Engineer: The target is a DUF4440 domain-containing protein from Bacteroidota.

Target sequence: MNKRILTSLSLVFAFNSIFAQTNEEKYAKDVKSIDAIINAYYDVVSGSSSEPWEFERDKYIHSENAVITRLDENGKAESRTLEAEYIPIGLSPKENFYEKELKRIVSKYGNIAQVWSAFEIRTDPETESNIRGLNSVQLHFENGRWWIDSWTCEMESEKSSVVTEFLSN

Starting minibinder: GLEELMEKILKGENLSLEEFVDDIVEGIKEDPDFSKKFLEKLKENGLQFNPKFVGYLREEYPEELKPLFDQIEKEKAEE

The two are predicted to dock like this:
């Protein structure tokens, strides 16, 4: 690459840096506290089918090897990587999807934390929801920020009263 | 092939995004009609590409998945 090309590229990069926003700048507030990162998760997963799904924000708040584990109504577990979850979401029917948090309990010691977070799912914000679940979330603090390491989720069903039990305490 | 990819999708198998893309790319290489057949199979099973996911894939895999994007746009124009 000749010096004229390098000089032009440097000017372009400097100009783009002034007007471009990095993922760190864009999502820094999401990862400064445990409350912020859990709020960001629910913001990312919620929205109408016509709204942008924030894949880059979702990747930013999770650690590289984050694991999502879901129990079915018979207690059978299935675990997926974060990116594996993108496929069923990205190939889903045209429906609005909203997760609204009902209650949160945070337990933090040093640079590690666990959060209990109960939620409900609605496809229509005006309709009462009977679809509820409980998340157990593992987090750690590293490099000046919080990271979500895993989610383990159990859905309320005829065979599980986990949300009712959690909300009653 | 197409049947294997659809089975993985419908069973909810733990595919990485790279594995998902690689399966599509291999399908495209093996069959020039792969993209059309894939979209037909998704539709038969009540599935479709979310436009936000297509946008993400265009950013991450612009050259590799171009035949798929072209087919998606073609079918959208036919609606």
């Amino acid at each position: 690459m000749n010096k004229r090309i390098l000089t032009s590229l440097s000017l372009v990069f400097a100009f783009n840096s002034i007007f471009a926003q990095t993922n760190e700048e864009k999502y820094a507030k999401d990862v400064k506290s445990i409350d912020a990162i859990i709020n960001a998760y629910y913001d990312v997963v919620s929205g109408s089918s016509s709204e942008p799904w924030e894949f880059e924000r979702d990747k930013y708040i999770h650690s590289e090897n984050a694991v999502i584990t879901r129990l079915d109504e018979n207690g059978k577990a299935e675990s997926r990587t974060l990116e594996a979850e993108y496929i069923p979401i990205g190939l889903s029917p045209k429906e609005n999807f909203y997760e609204k948090e009902l209650k949160r309990i945070v337990s933090k010691y040093g640079n590690i934390a666990q959060v209990w977070s109960a939620f409900e799912i609605r496809t229509d914000p005006e309709t009462e929801s009977n679809i509820r679940g409980l998340n157990s979330v593992q987090l750690h603090f590293e490099n000046g920020r919080w990271w979500i390491d895993s989610w383990t989720c159990e859905m309320e069903s005829e065979k599980s009263s986990v949300v009712t039990e959690f909300l009653s305490n | 092939g197409l049947e294997e990819l659809m089975e993985k999708i419908l069973k909810g198998e733990n595919l990485s995004l790279e594995e998902f893309v690689d399966d599509i790319v291999e399908g495209i290489k093996e069959d020039p009609d792969f993209s059309k057949k894939f979209l037909e199979k998704l539709k038969e099973n009540g599935l479709q590409f979310n436009p936000k996911f297509v946008g993400y894939l265009r950013e991450e895999y612009p050259e590799e998945l171009k035949p798929l994007f072209d087919q998606i746009e073609k079918e959208k124009a036919e609606e």

Analyst: Every structure and binding outcome here is computed, not measured.

Engineer: Is the binder variant S16A+L17E affinity-enhancing, affinity-reducing or neutral?

Analyst: Affinity-reducing, by prediction. Binder Leu17 in helix 2 rests against target Glu83, while loop residue Ser16 grazes target Glu83 and Ile87. The variant cannot be placed reliably. Repulsion between glutamates is plausible, but neither mutation is isolated.

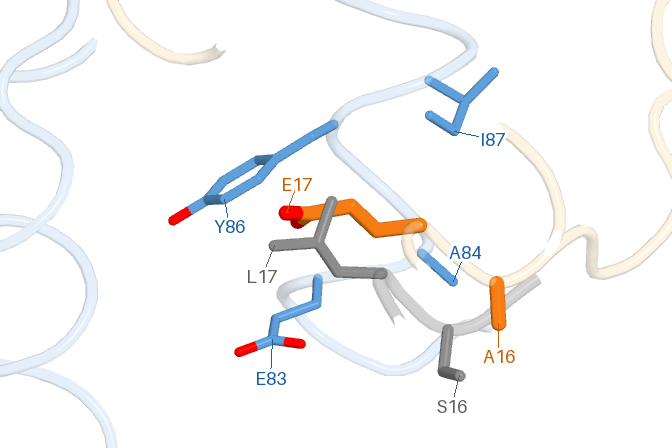
S16A+L17E, with old side chains gray, new ones orange, and target Glu83, Ala84, Tyr86 and Ile87 blue. Here and below, any dashes link polar atoms that lie close in one sampled model; the description keeps to bonds found in a majority of the models.

Engineer: With F49D, is binding increased, decreased or unchanged?

Analyst: Decreased, in the model. Binder loop residue Phe49 lies against target Leu91, whereas aspartate only brushes target Gly90. Binder Gln48 picks up target Pro93, apparently too little to replace the hydrophobic contact.

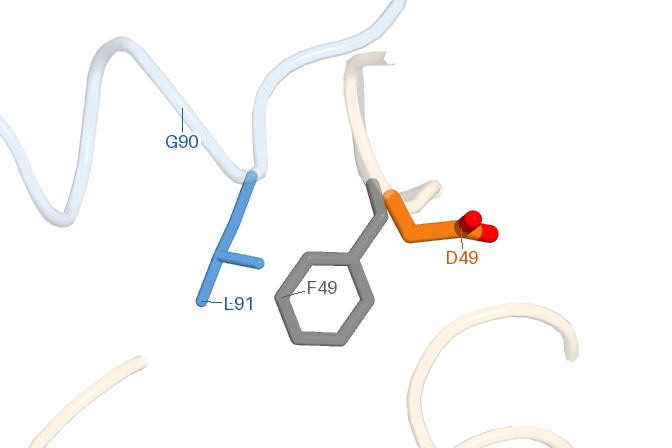
F49D beside target Gly90 and Leu91.

Engineer: Should I expect Y56E to leave binding intact, or change it?

Analyst: Expect a change for the worse. Binder Tyr56 in helix 4 meets target Phe55, and glutamate probably partners that aromatic ring poorly. The variant's placement is uncertain.

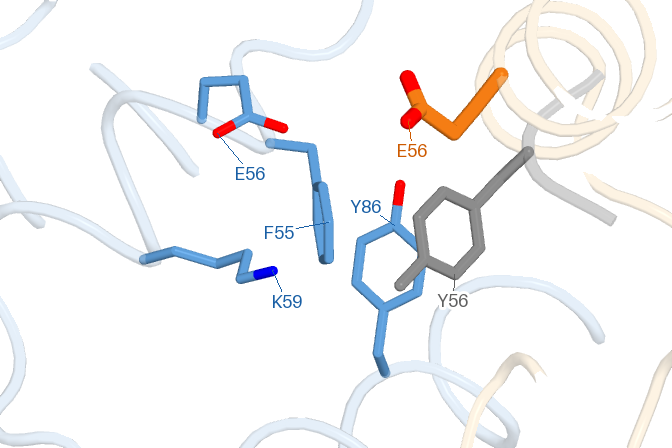
Y56E with target Phe55, Glu56, Lys59 and Tyr86.

Engineer: I'm thinking about L47A. Worth it?

Analyst: Not for binding; no change is expected. Binder loop residue Leu47 touches target Leu91, which alanine hardly reaches, so that contact seems dispensable.

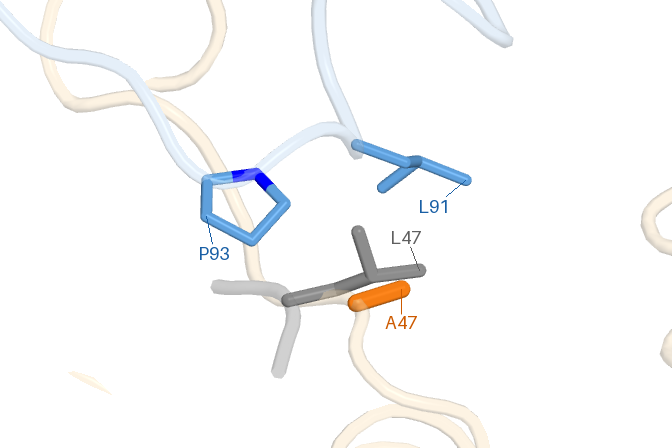
L47A near target Leu91 and Pro93.

Engineer: How would you classify L15K?

Analyst: As affinity-enhancing in the prediction, making it the incumbent. This binder loop position trades packing against target Ile87 for a salt bridge to Glu78 and a backbone hydrogen bond to Thr81. Binder Asn14 and Leu17 now cover target Ile87, possibly compensating for the leucine, and binder Phe53 gains target Tyr86.

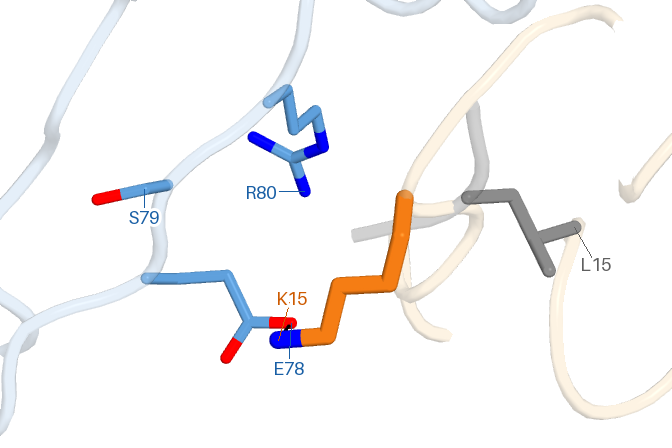
L15K, with the old binder overlaid on the new pose, near target Glu78, Ser79 and Arg80.

Engineer: What does adding L47F do to binding?

Analyst: It is predicted to be unchanged. Phenylalanine meets target Leu91 as leucine does, and the extra bulk brings no evident benefit.

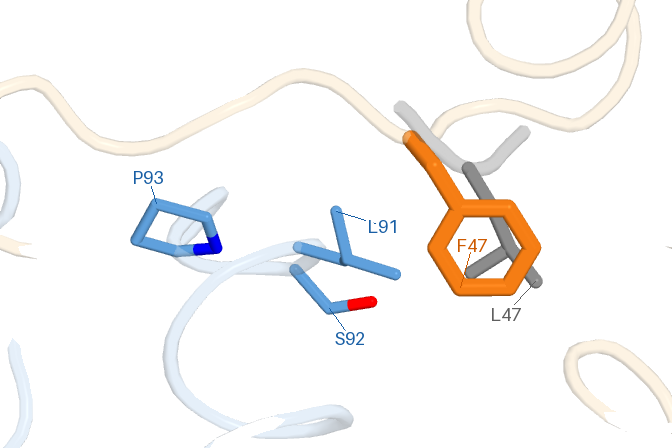
L47F beside target Leu91, Ser92 and Pro93.

Engineer: Would G12H change binding?

Analyst: Expect it to stay intact. The binder loop keeps its backbone hydrogen bond to target Arg80, which needs no particular side chain. Histidine adds contact with target Pro88 to little effect, so glycine stays.

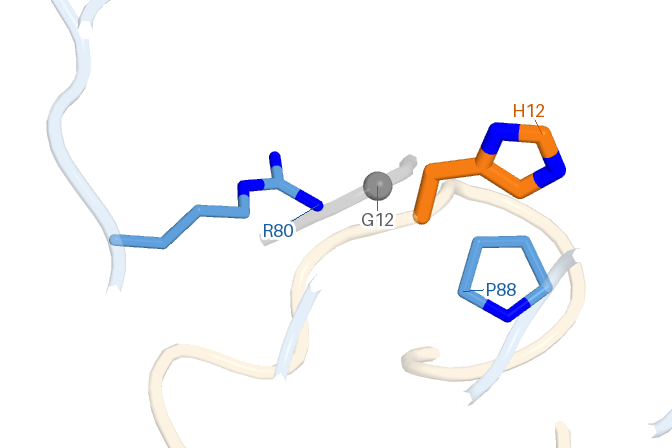
G12H with target Arg80 and Pro88.

Engineer: Is L47E worth trying?

Analyst: Probably not; binding is predicted to fall sharply. The side chain shifts from target Leu91 to Ser92. Binder Ile9 also loses target Leu91, and binder Asn14 and Lys15 lose target Ile87 and Thr81, respectively. Since alanine and phenylalanine are tolerated, the likely trouble is charge beside a hydrophobic patch.

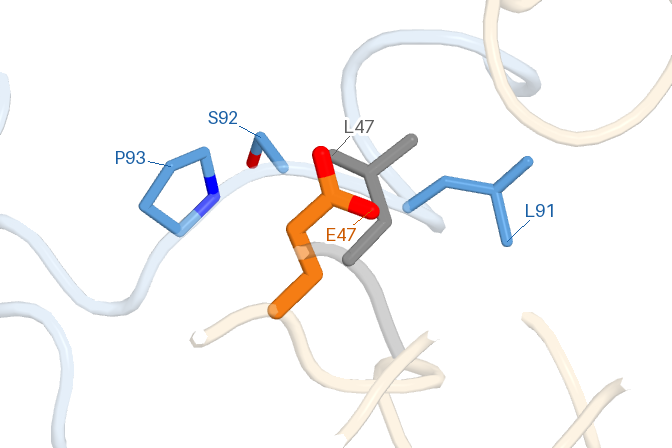
L47E near target Leu91, Ser92 and Pro93.

Engineer: Which class does F53M+Y56R fall into?

Analyst: Strongly affinity-reducing, as modelled. In helix 4, binder Phe53 contacts target Phe55, Tyr86, Ile87 and Gly90. Binder Tyr56 leans on target Tyr86 and hydrogen-bonds to Lys59 and Glu83. Removing both rings probably undoes this packing, but there is no dependable pose, and the blame cannot be divided.

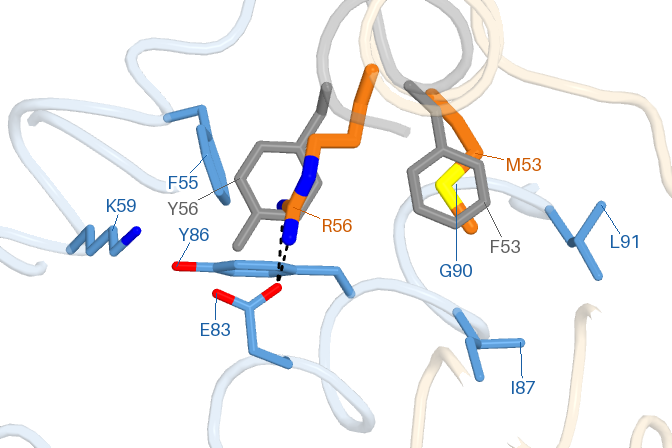
F53M+Y56R among target Phe55, Lys59, Glu83, Tyr86 and Ile87.

Engineer: Does K52E+E60K increase binding, decrease it or neither?

Analyst: Predicted binding increases greatly, and both helix 4 mutations join L15K in the incumbent. Binder position 52 touches target Pro52 and Phe55 either way, while position 60 turns a like-charge encounter with target Glu83 into a salt bridge. This variant alone cannot show which matters.

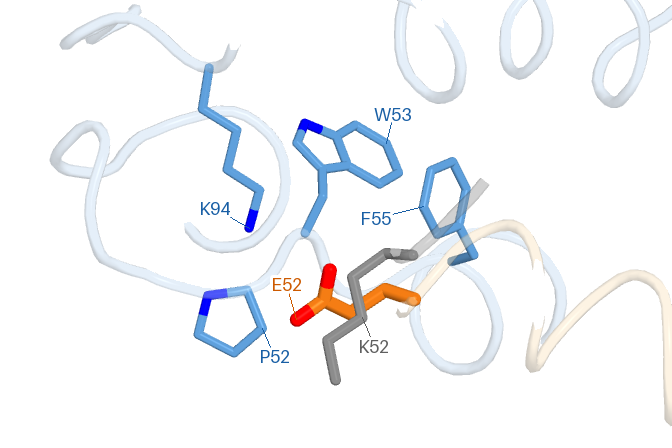
K52E beside target Pro52, Trp53, Phe55 and Lys94.

Engineer: Should binding stay the same with L17K, or shift?

Analyst: Expect it to become far worse. Binder Leu17 contacts target Glu83 and Ile87. Lysine bridges to Glu83 but gives up Ile87, and binder Lys60 loses its own bridge. The binder seems to sacrifice hydrophobic packing merely to relocate a charge pair.

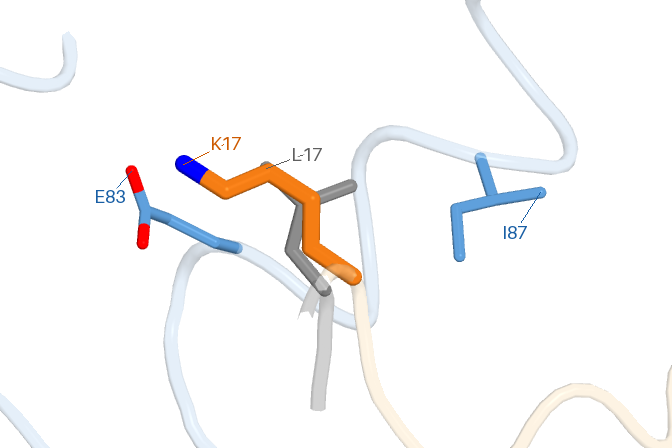
L17K with target Glu83 and Ile87.

Engineer: Would F53V be worthwhile?

Analyst: Probably not; a large drop in binding is predicted. Valine keeps target Phe55 and Gly90 and adds Trp53, but loses Tyr86 and Ile87. Binder Lys15 also loses its backbone bond. Valine is presumably too short to span the patch.

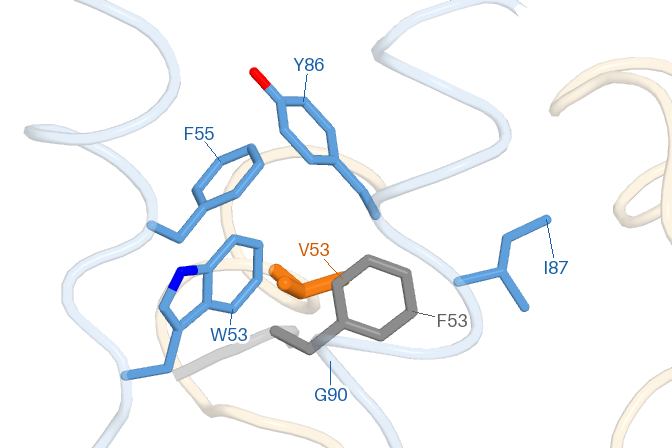
F53V among target Trp53, Phe55, Tyr86, Ile87 and Gly90.

Engineer: How does K15R+F53K classify?

Analyst: As strongly affinity-reducing, by computation. Binder Arg15 only skims target Ala84 and Ile87, without lysine's links to Glu78 and Thr81. Binder Lys53 leaves the hydrophobic patch for the backbone of target Ser48 and Glu51. That fits a need for the ring, though K15R may contribute.

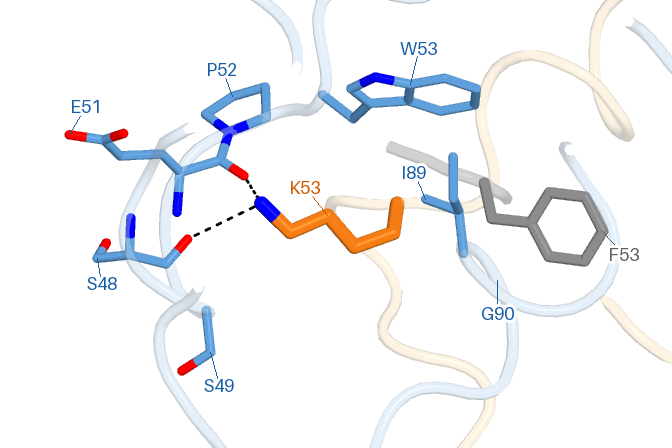
F53K, with the old binder overlaid on the new pose, near target Ser48, Ser49, Glu51 and Trp53.

Engineer: What is the effect of L47A on the present incumbent?

Analyst: Predicted binding is unchanged. Alanine again nearly loses target Leu91, and binder Lys15 loses its bridge to target Glu78, suggesting that bridge is not essential. Leucine stays.

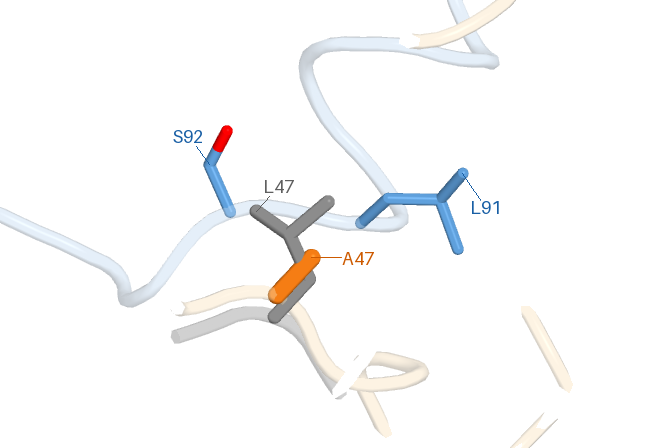
L47A beside target Leu91 and Ser92.

Engineer: Does the reversion K60E leave binding intact, or change it?

Analyst: It leaves predicted binding intact, although the bridge to target Glu83 becomes a like-charge pairing. New hydrogen bonds from binder Asn50 and Glu52 to the target backbone may compensate. This points to K52E as the main source of the earlier gain, for reasons the contacts leave unclear. The incumbent keeps Lys60.

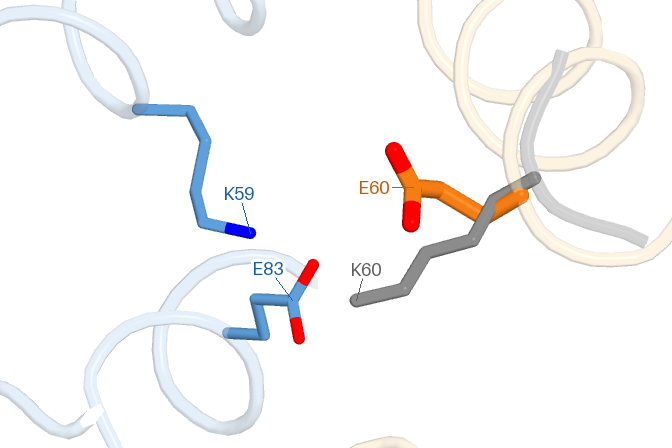
K60E near target Lys59 and Glu83.

Engineer: What about K60R? Worth it?

Analyst: Probably, yes. A gain in binding is predicted, and this becomes the incumbent. Lysine bridges only to target Glu83, while arginine reaches Glu56 too, plausibly through its broader charged group.

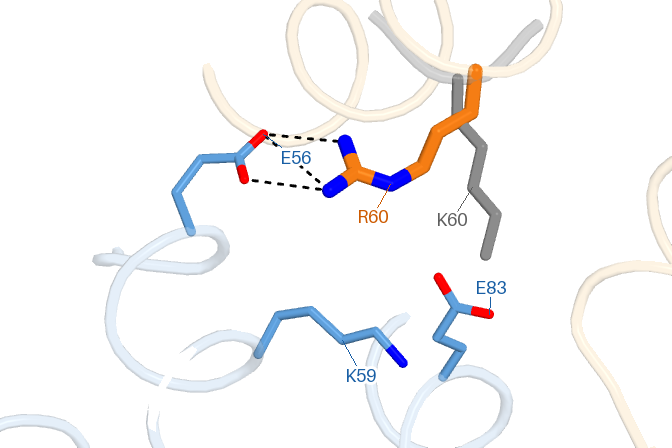
K60R with target Glu56, Lys59 and Glu83.

Engineer: Is R60L enhancing, reducing or neutral?

Analyst: Affinity-reducing, in the model. Leucine loses both bridges and scarcely meets target Glu83, while binder Glu52 and Phe53 lose target Phe55. A nonpolar side chain seems ill suited to this charged surface.

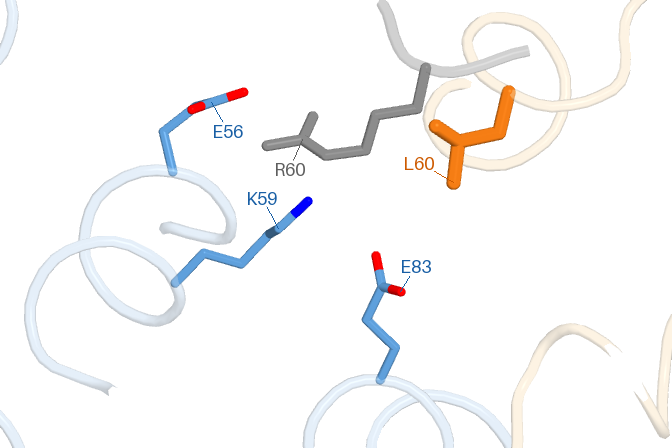
R60L near target Glu56, Lys59 and Glu83.

Engineer: And is binding up, down or unchanged with R60D?

Analyst: About unchanged, by prediction, so arginine stays. Aspartate trades arginine's bridges for one to target Lys59, despite nearby Glu83, and binder Glu52 gains a bridge to target Lys94. This surface apparently offers partners for either charge.

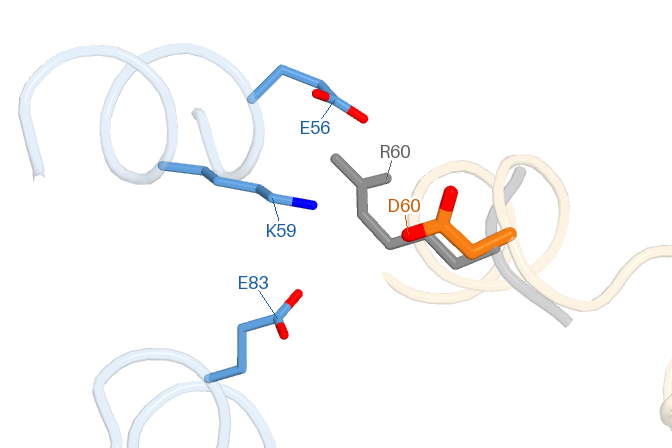
R60D beside target Glu56, Lys59 and Glu83.

Engineer: Which design is best overall?

Analyst: L15K+K52E+E60R, which is predicted to bind far better than the start.

Final sequence: GLEELMEKILKGENKSLEEFVDDIVEGIKEDPDFSKKFLEKLKENGLQFNPEFVGYLRERYPEELKPLFDQIEKEKAEE

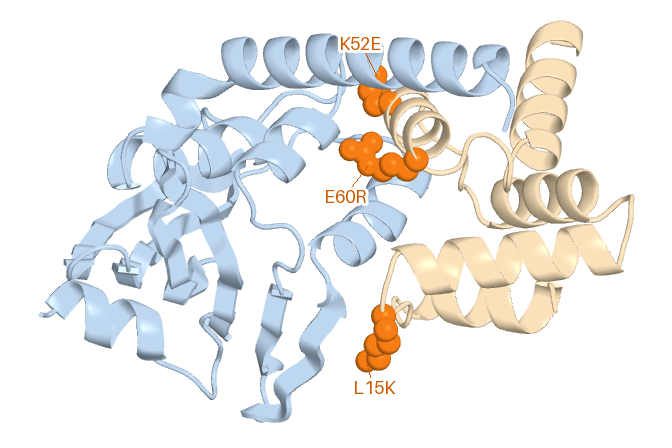
The final complex, with the target pale blue, the binder pale orange and the side chains changed by L15K+K52E+E60R as orange spheres.

Engineer: What does this target want from a binder?

Analyst: The predictions favor a hydrophobic center. Binder Phe53 and Tyr56 set aromatic rings against target Phe55 and Tyr86, binder Leu17 covers target Ile87, and binder Phe49 meets target Leu91. Binder Ile9, Phe20 and Leu42 also surround that leucine, though no variant tests them.

Around this center, they favor binder Lys15 beside the target strand bearing Glu78 and Thr81, glutamate at binder position 52, and binder Arg60 between target Glu56 and Glu83, with aspartate doing about as well. Binder position 47 accepts small or large nonpolar side chains.

On the binder, they disfavor charge at 17, acids at 47, 49 or 56, shrinking Phe53, and leucine at 60.